User: The target is a DUF4351 domain-containing protein from Sporosarcina.

Target sequence: MTLADQWREEGLQKGIEKGKQIGKEEALAEVAANQLTERFGKLPVDIKDAIMRADSIALGLLLSNIFRYESVEDVWKYIQ

Starting antibody Fv, numbered sequentially along each chain: VH: QVQLVQSGAEVKKPGASVKVSCKASGYTFTPPGLTWVRQAPGQGLEWMGWIFSNIGLTNYAQRLQGRVTMTTDTSTSTAYMELRSLRSDDTAVYYCARIQVDEENRNVGIFGPWGQGTLVTVSS VL: DIQMTQSPSSLSASVGDRVTITCRASQSIRNKLNWYQQKPGKAPKLLISAASSLQSGVPSRFSGSGSGTDFTLTISSLQPDDFATYYCQQYRYFGNTFGQGTKLEIK

The predicted pose of the binder on its target:
């Protein structure tokens, strides 16, 4: 299964389309949080807050590497 | 270390399109993001956009929206920037650069390393 | 897209001078600003990330400060190698725009 196939299954495209009424950064952050929750369970509050405040490049980097994460703590490579 | 090698200089007429390539070597091309930045003669840097190809995410400069398309071919580790409906003020050196995490400040995205640049000249 | 305005557009200074270059964002970008140096015929080189974080291998005479909309790059004692053009860049929002540049010339 390709990464693109996994993104389709995990609803990235739908999340971005639904987020047209909010900023692109906020929409991507919500997608990232949802995918991490699905994979690792409920997010620590500090990680969830950091994702929601992440800048445009950080979100791109975080999402590009999500399938390499061994734990939710791996997000700290890309956000703070 | 990743090296980015860009296609050669091009001369185009107004109204045409140009597609500049940027080939990566040294590391796998995915998942790093790629950005394109241009510089007209004697002028400053102009960010054109970026792509994170493995997730289909693009972000284009507002002034270029509708005229620019950024793509990648992962099988050849090559990124492409296509600029359509060329005008004389599109004459510039076009750079590609990798987007990566700053080793010193891990939660900061930075541009680099850079390709050598591609001169595109648009003249009648 | 966020507008990034640098000043001055150019300046002349002598070796040993303290130099300050400013960058203003059209709206708050918090600390999400990078500073780049570019010499003729070369690709840009990152000096400072996150407004104030000095990159490895960059001389300590370079420093950055600011938050929100107003940012500065300071060179505490100008050296011959510092003559170049300097660019700020915001990365908080999509549309990762550069300032128009500041050319630093030797007197």
């Amino acid at each position: 299964m390709t990464l693109a196939d996994q993104w389709r299954e995990e609803g990235l495209q739908k999340g971005i389309e639904k987020g047209k009424q909010i900023g692109k950064e906020e929409a991507l952050a919500e997608v990232a949080a949802n995918q991490l929750t699905e994979r690792f369970g409920k997010l620590p509050v500090d990680i969830k807050d950091a994702i929601m405040r992440a800048d445009s490049i950080a979100l791109g980097l975080l999402l590009s590497n999500i399938f390499r994460y061994e734990s939710v703590e791996d997000v700290w490579k890309y956000i703070q | 270390q990743v090296q980015l090698v860009q296609s050669g200089a091009e001369v185009k007429k107004p109204g045409a399109s140009v597609k500049v390539s940027c080939k990566a070597s040294g590391y796998t091309f995915t998942p790093p993001g790629l950005t394109w930045v241009r510089q007209a003669p004697g002028q400053g840097l102009e960010w054109m956009g970026w792509i994170f190809s493995n997730i289909g995410l693009t972000n284009y400069a507002q002034r270029l929206q509708g005229r620019v398309t950024m793509t990648t071919d992962t099988s050849t580790s090559t990124a492409y920037m296509e600029l359509r409906s060329l005008r004389s003020d599109d004459t510039a050196v076009y750079y590609c650069a990798r987007i990566q995490v700053d080793e010193e400040n891990r939660n900061v995205g930075i541009f680099g390393p850079w390709g050598q640049g591609t001169l595109v000249t648009v003249s009648s | 897209d966020i507008q990034m305005t640098q000043s001055p557009s150019s300046l002349s200074a002598s070796v040993g001078d303290r130099v300050t270059i400013t960058c203003r964002a059209s709206q708050s970008i918090r600390n999400k600003l990078n500073w780049y140096q570019q010499k003729p015929g070369k690709a840009p080189k990152l000096l400072i990330s996150a407004a104030s974080s000095l990159q490895s291998g960059v001389p300590s005479r370079f420093s950055g400060s600011g938050s929100g909309t107003d940012f500065t790059l300071t060179i505490s004692s100008l050296q011959p190698d510092d003559f170049a053009t300097y660019y700020c860049q915001q990365y908080r929002y999509f549309g990762n725009t550069f300032g128009q540049g500041t050319k630093l010339e030797i007197k």

Reply: Every structure and binding effect discussed here is computed, not measured.

User: How do VL Y91N, R92K and F94Y together look for binding?

Reply: Poor; predicted binding deteriorates sharply, with no reliable pose. In the parent, all three positions touch target Ser56, while Tyr91 also lies against target Asp55 and Ile57, and Phe94 against Lys24, Glu25 and Leu28. Altering the aromatics may undo this fit.

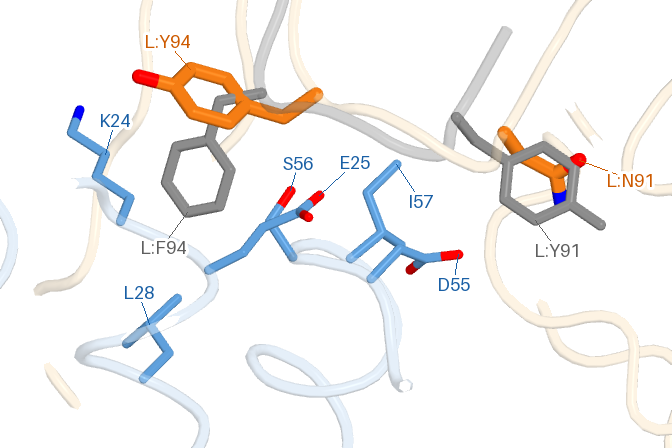
VL F94Y and Y91N near target Glu25 and Ile57, with old side chains gray, new ones orange and target residues blue. Each close-up shows one of several predicted models, with close polar atoms joined by dashes; the text goes by what most predictions agree on, which may be fewer bonds.

User: Any binding benefit from VH Q100T?

Reply: No predicted benefit, no harm. Gln100 only grazes target Leu61 and threonine makes no lasting contact, so little seems at stake. The parent stays.

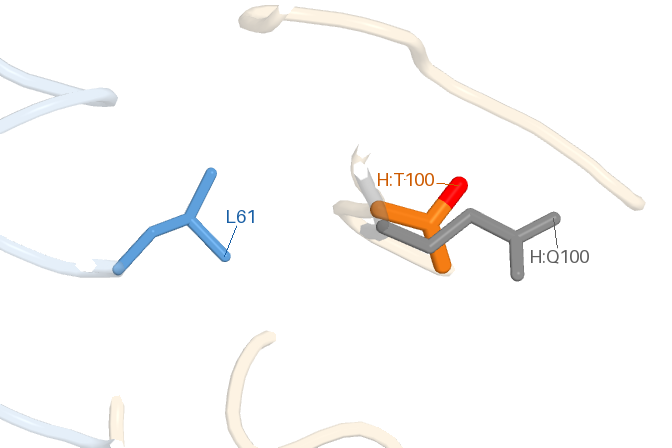
VH Q100T beside target Leu61.

User: Determine whether binding rises after VH V101P, VH N107G and VL R92G.

Reply: Yes, predicted binding rises, making this the parent. Pro101 keeps valine's contacts with target Leu61 and Tyr78 and adds Lys77, perhaps stiffening the loop. Both glycines touch lightly, giving up Asn107's packing on target Ile79 and Gln80 and Arg92's backbone bond to Ser56. Elsewhere, VH Arg106 gains target Trp76, while VH Asn54 loses a hydrogen bond to Ser64. No single edit can be credited.

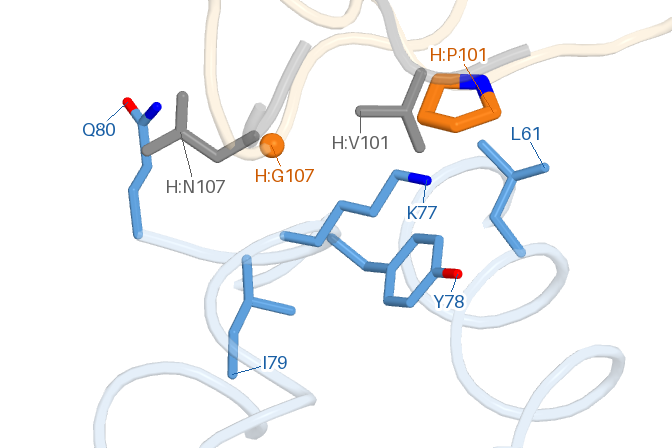
VH N107G and V101P near target Leu61, Tyr78 and Gln80.

User: What verdict would you give VH W50V, VH R106I and VL Y93F?

Reply: Unfavourable; computed binding goes far down, and no clear pose emerges. Trp50 covers target Ser56 and Ile57, Arg106 rests on Trp76, and Tyr93 brushes Glu25. The shorter VH replacements may leave gaps.

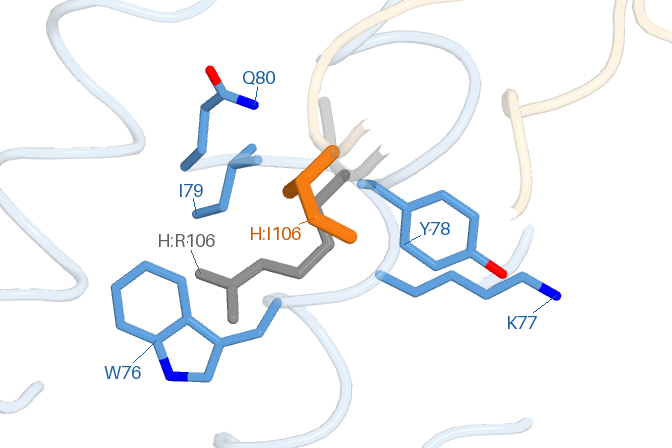
VH R106I near target Trp76, overlaid on the parent's pose.

User: Does the binder bind better with VH P101L, VH R106V and VL F94N?

Reply: No, it is predicted to be much worse, with placement uncertain. Pro101, Arg106 and Phe94 all pack against the target in the parent. Small, polar asparagine probably cannot replace the ring lying along target Lys24 and Glu25.

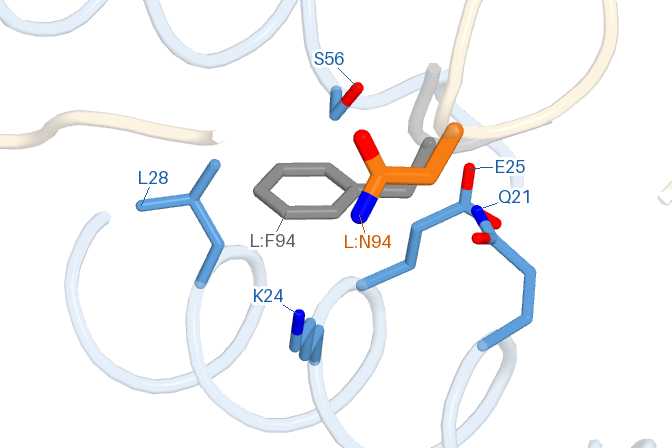
VL F94N near target Lys24 and Glu25, overlaid on the parent's pose.

User: Do VH I55S, VH R106I and VL F94L confer improved recognition?

Reply: No, modelled recognition worsens greatly, without a dependable pose. Serine removes much of the nonpolar surface Ile55 sets against target Leu63 and Ser64. The other edits replace Arg106 and Phe94 again, so the cause is unresolved.

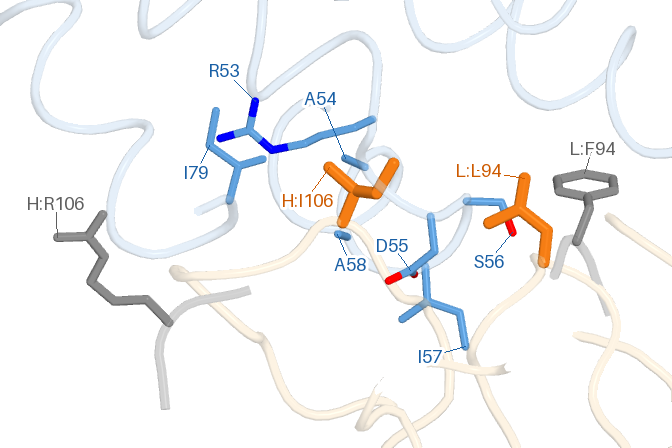
VL F94L and VH R106I with target Ser56 and Ile79, overlaid on the parent's pose.

User: How do VH T30I, F52H and R106P look?

Reply: Poor; expected binding drops steeply and the pose is unsettled. Phe52 lies on target Gly60 and Leu61, a nonpolar patch that may suit histidine less. Proline replaces the arginine touching target Trp76, while Thr30 has no regular contact to lose.

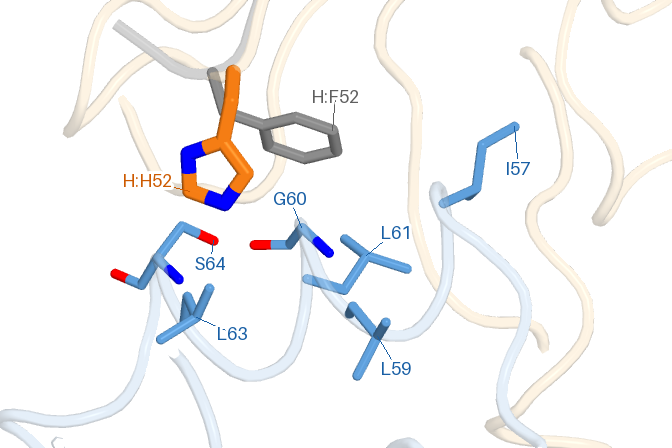
VH F52H near target Gly60 and Leu61, overlaid on the parent's pose.

User: Any benefit from VH F52Y, VH R106L and VL Y91N?

Reply: None. They are a large predicted liability, leaving no trustworthy pose. Tyr52's hydroxyl might crowd the same patch, Asn91 removes a ring from target Asp55, and Arg106 is lost again.

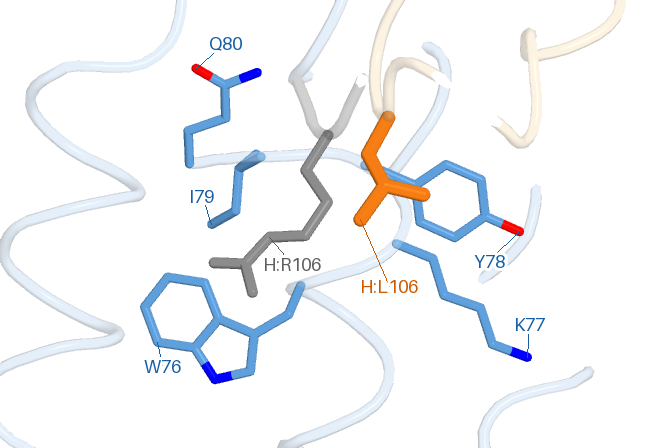
VH R106L near target Trp76 and Lys77.

User: Determine whether binding rises after VH P31T.

Reply: No, predicted binding falls heavily, and the complex is poorly defined. Pro31 only skims target Asn65 in this parent, so contacts don't explain the drop.

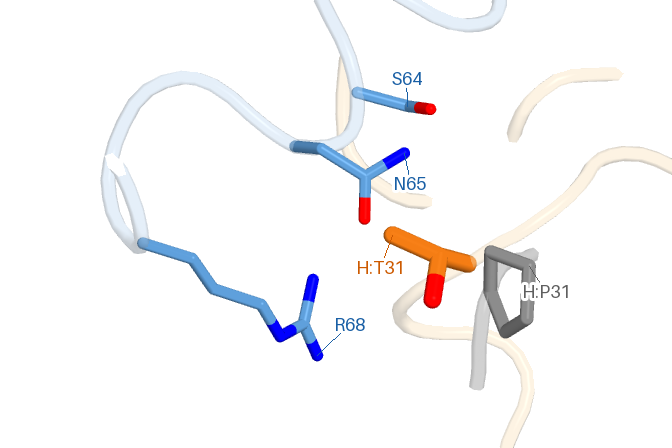
VH P31T near target Asn65 and Arg68, overlaid on the parent's pose.

User: What is your verdict on VH T30N?

Reply: Unfavourable; computed binding goes far down, with no convincing pose. Thr30 makes no persistent target contact, so an effect on loop shape is only a guess.

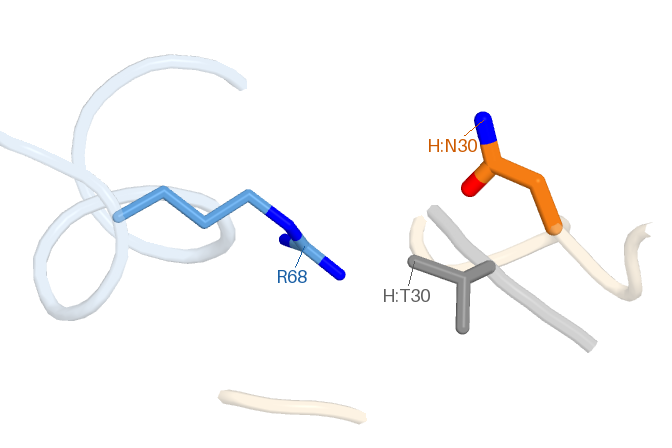
VH T30N near target Arg68, overlaid on the parent's pose.

User: Does it bind better with VH L34I, VH R106G and VL Y93H?

Reply: No, much worse in the prediction, which finds no firm pose. Leu34 has no stable target contact and Tyr93 just grazes target Glu25. Removing Arg106's side chain from target Trp76 is the most visible change, though not a proven cause.

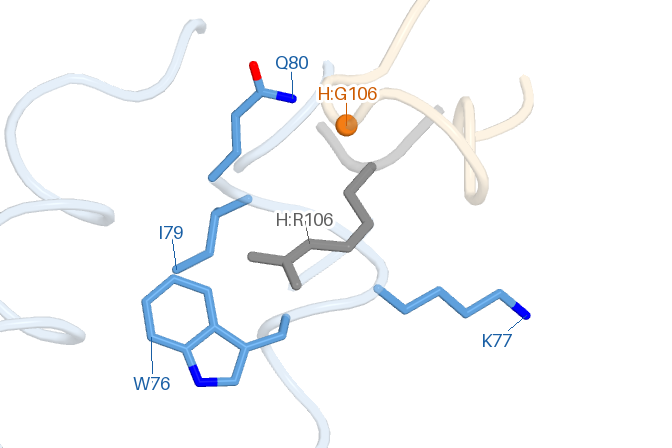
VH R106G near target Trp76, overlaid on the parent's pose.

User: Do VH I99V, VH P101E and VL G92Y improve recognition?

Reply: No, predicted recognition worsens markedly and the pose is doubtful. Ile99 and Pro101 both press on target Leu61. Shortening one and charging the other plausibly spoils that nonpolar fit, and Tyr92 adds bulk near target Glu25 and Asp55.

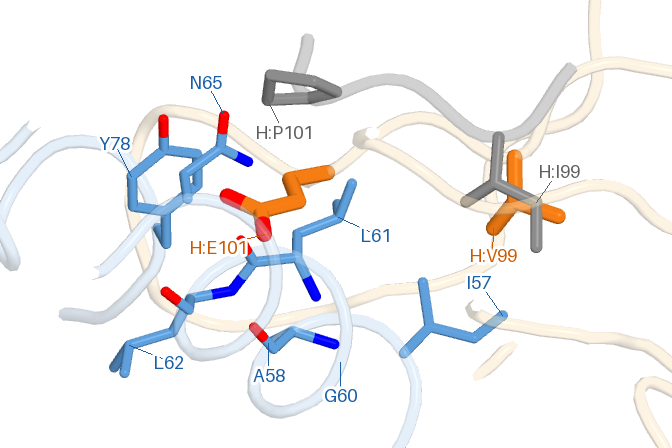
VH P101E and I99V near target Leu61 and Tyr78, overlaid on the parent's pose.

User: How do VH I99Q, VL Y93Q and VL F94L look?

Reply: Poor; modelled binding deteriorates badly, with no secure placement. Gln99 makes the partner of target Leu61 polar, while the VL edits strip both rings from around target Glu25. Either could matter.

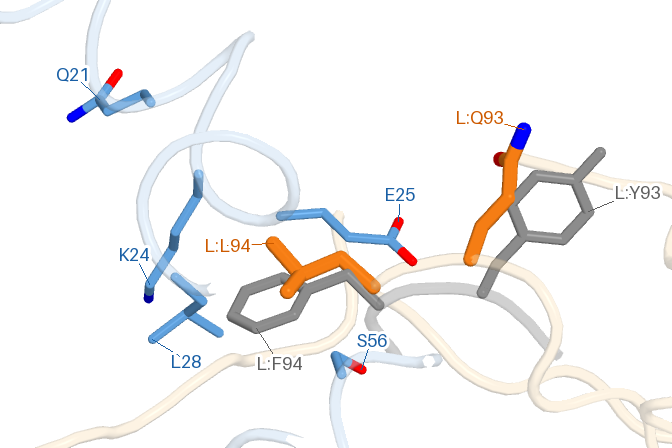
VL F94L and Y93Q near target Lys24 and Glu25.

User: Any benefit from VH P31T, VH G109P and VL S53N together?

Reply: Yes, a predicted benefit, so this becomes the parent. Thr31 packs against and hydrogen-bonds to target Arg68. Pro109 settles on target Ile57, which glycine only brushed, and VH Asn54 regains its Ser64 bond. VL position 53 makes no steady contact either way. Since P31T alone fares badly, its effect apparently depends on its companions.

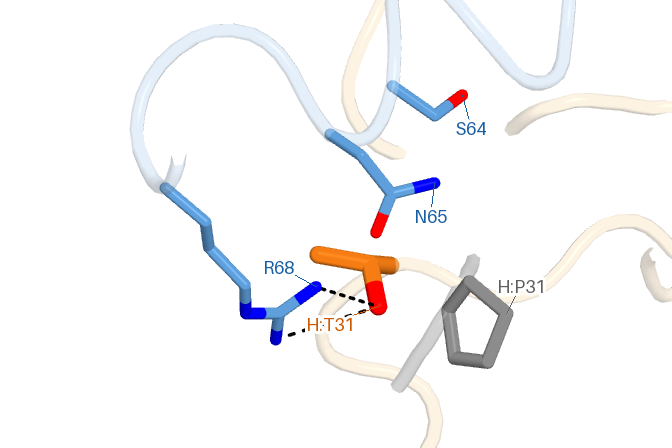
VH P31T beside target Ser64, Asn65 and Arg68.

User: Determine whether binding rises after VH Q100M, VH P101M and VL K32D.

Reply: No, computed binding falls sharply. Lys32's salt bridge to target Asp55 gives way to two neighbouring negative charges, a likely penalty. Met101 keeps target Leu61 and Tyr78 but loses Lys77, and position 100 still only grazes Leu61.

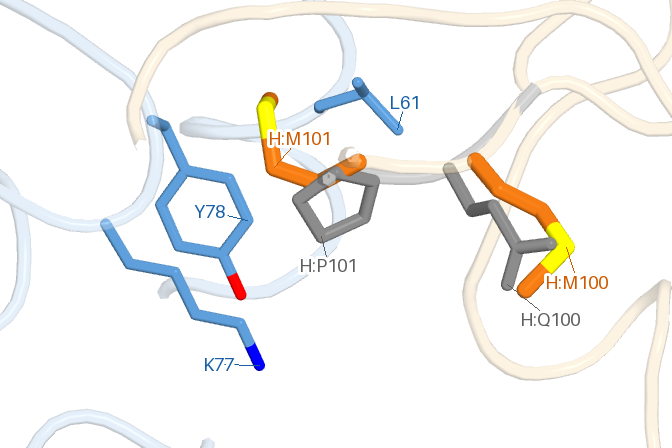
VH P101M and Q100M near target Leu61, Lys77 and Tyr78.

User: What verdict would you give VH F29S?

Reply: Favourable; predicted binding goes up, and the edit is kept. Phe29 has no steady target contact, whereas Ser29's backbone hydrogen-bonds to target Arg68. VH Thr31 gains a backbone bond to target Asn65 and VH Ile99 reaches Ile57, though VH Arg106 leaves Lys77. The smaller residue may let the loop reposition.

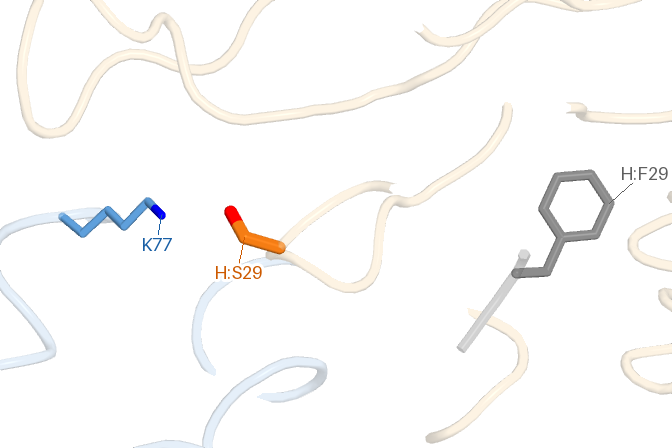
VH F29S and target Lys77, with the old binder overlaid on the new pose.

User: Which design is best overall?

Reply: This last variant, predicted to bind far better than the start, with a confidently modelled interface. It carries VH F29S, P31T, V101P, N107G and G109P, plus VL S53N and R92G.

Final sequence: VH: QVQLVQSGAEVKKPGASVKVSCKASGYTSTTPGLTWVRQAPGQGLEWMGWIFSNIGLTNYAQRLQGRVTMTTDTSTSTAYMELRSLRSDDTAVYYCARIQPDEENRGVPIFGPWGQGTLVTVSS VL: DIQMTQSPSSLSASVGDRVTITCRASQSIRNKLNWYQQKPGKAPKLLISAASNLQSGVPSRFSGSGSGTDFTLTISSLQPDDFATYYCQQYGYFGNTFGQGTKLEIK

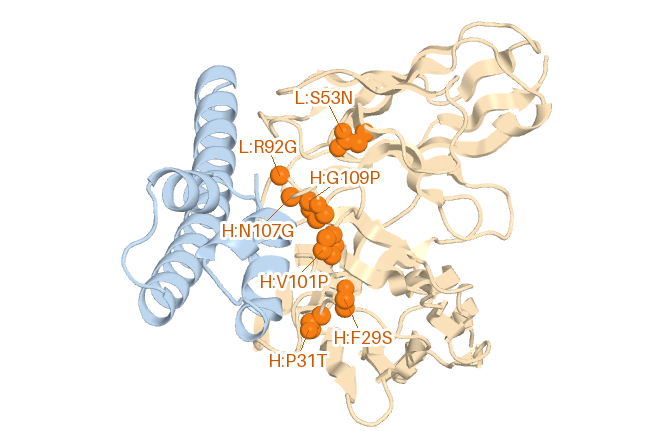
The final complex, with the target pale blue, the binder pale orange and changed side chains as orange spheres.

User: What does this target want from a binder?

Reply: The predictions favour nonpolar cover for target Ile57 and Leu61, supplied by VH Trp50, Phe52, Ile99, Pro101, Pro109 and Phe111 with VL Tyr91. They favour hydrogen-bonding partners for target Ser64, Asn65 and Arg68, here VH Asn54, Thr31 and the Ser29 backbone, and a positive charge at VL 32 facing target Asp55.

They also support keeping VL Phe94 against target Lys24 and Glu25, and VH Arg106 on target Trp76. Every variant replacing either fares much worse, although neither is changed alone. Avoid negative charge beside target Asp55 and polar substitutions against Leu61, and treat VH 30 and 31 cautiously, since single edits there can be costly despite little direct contact.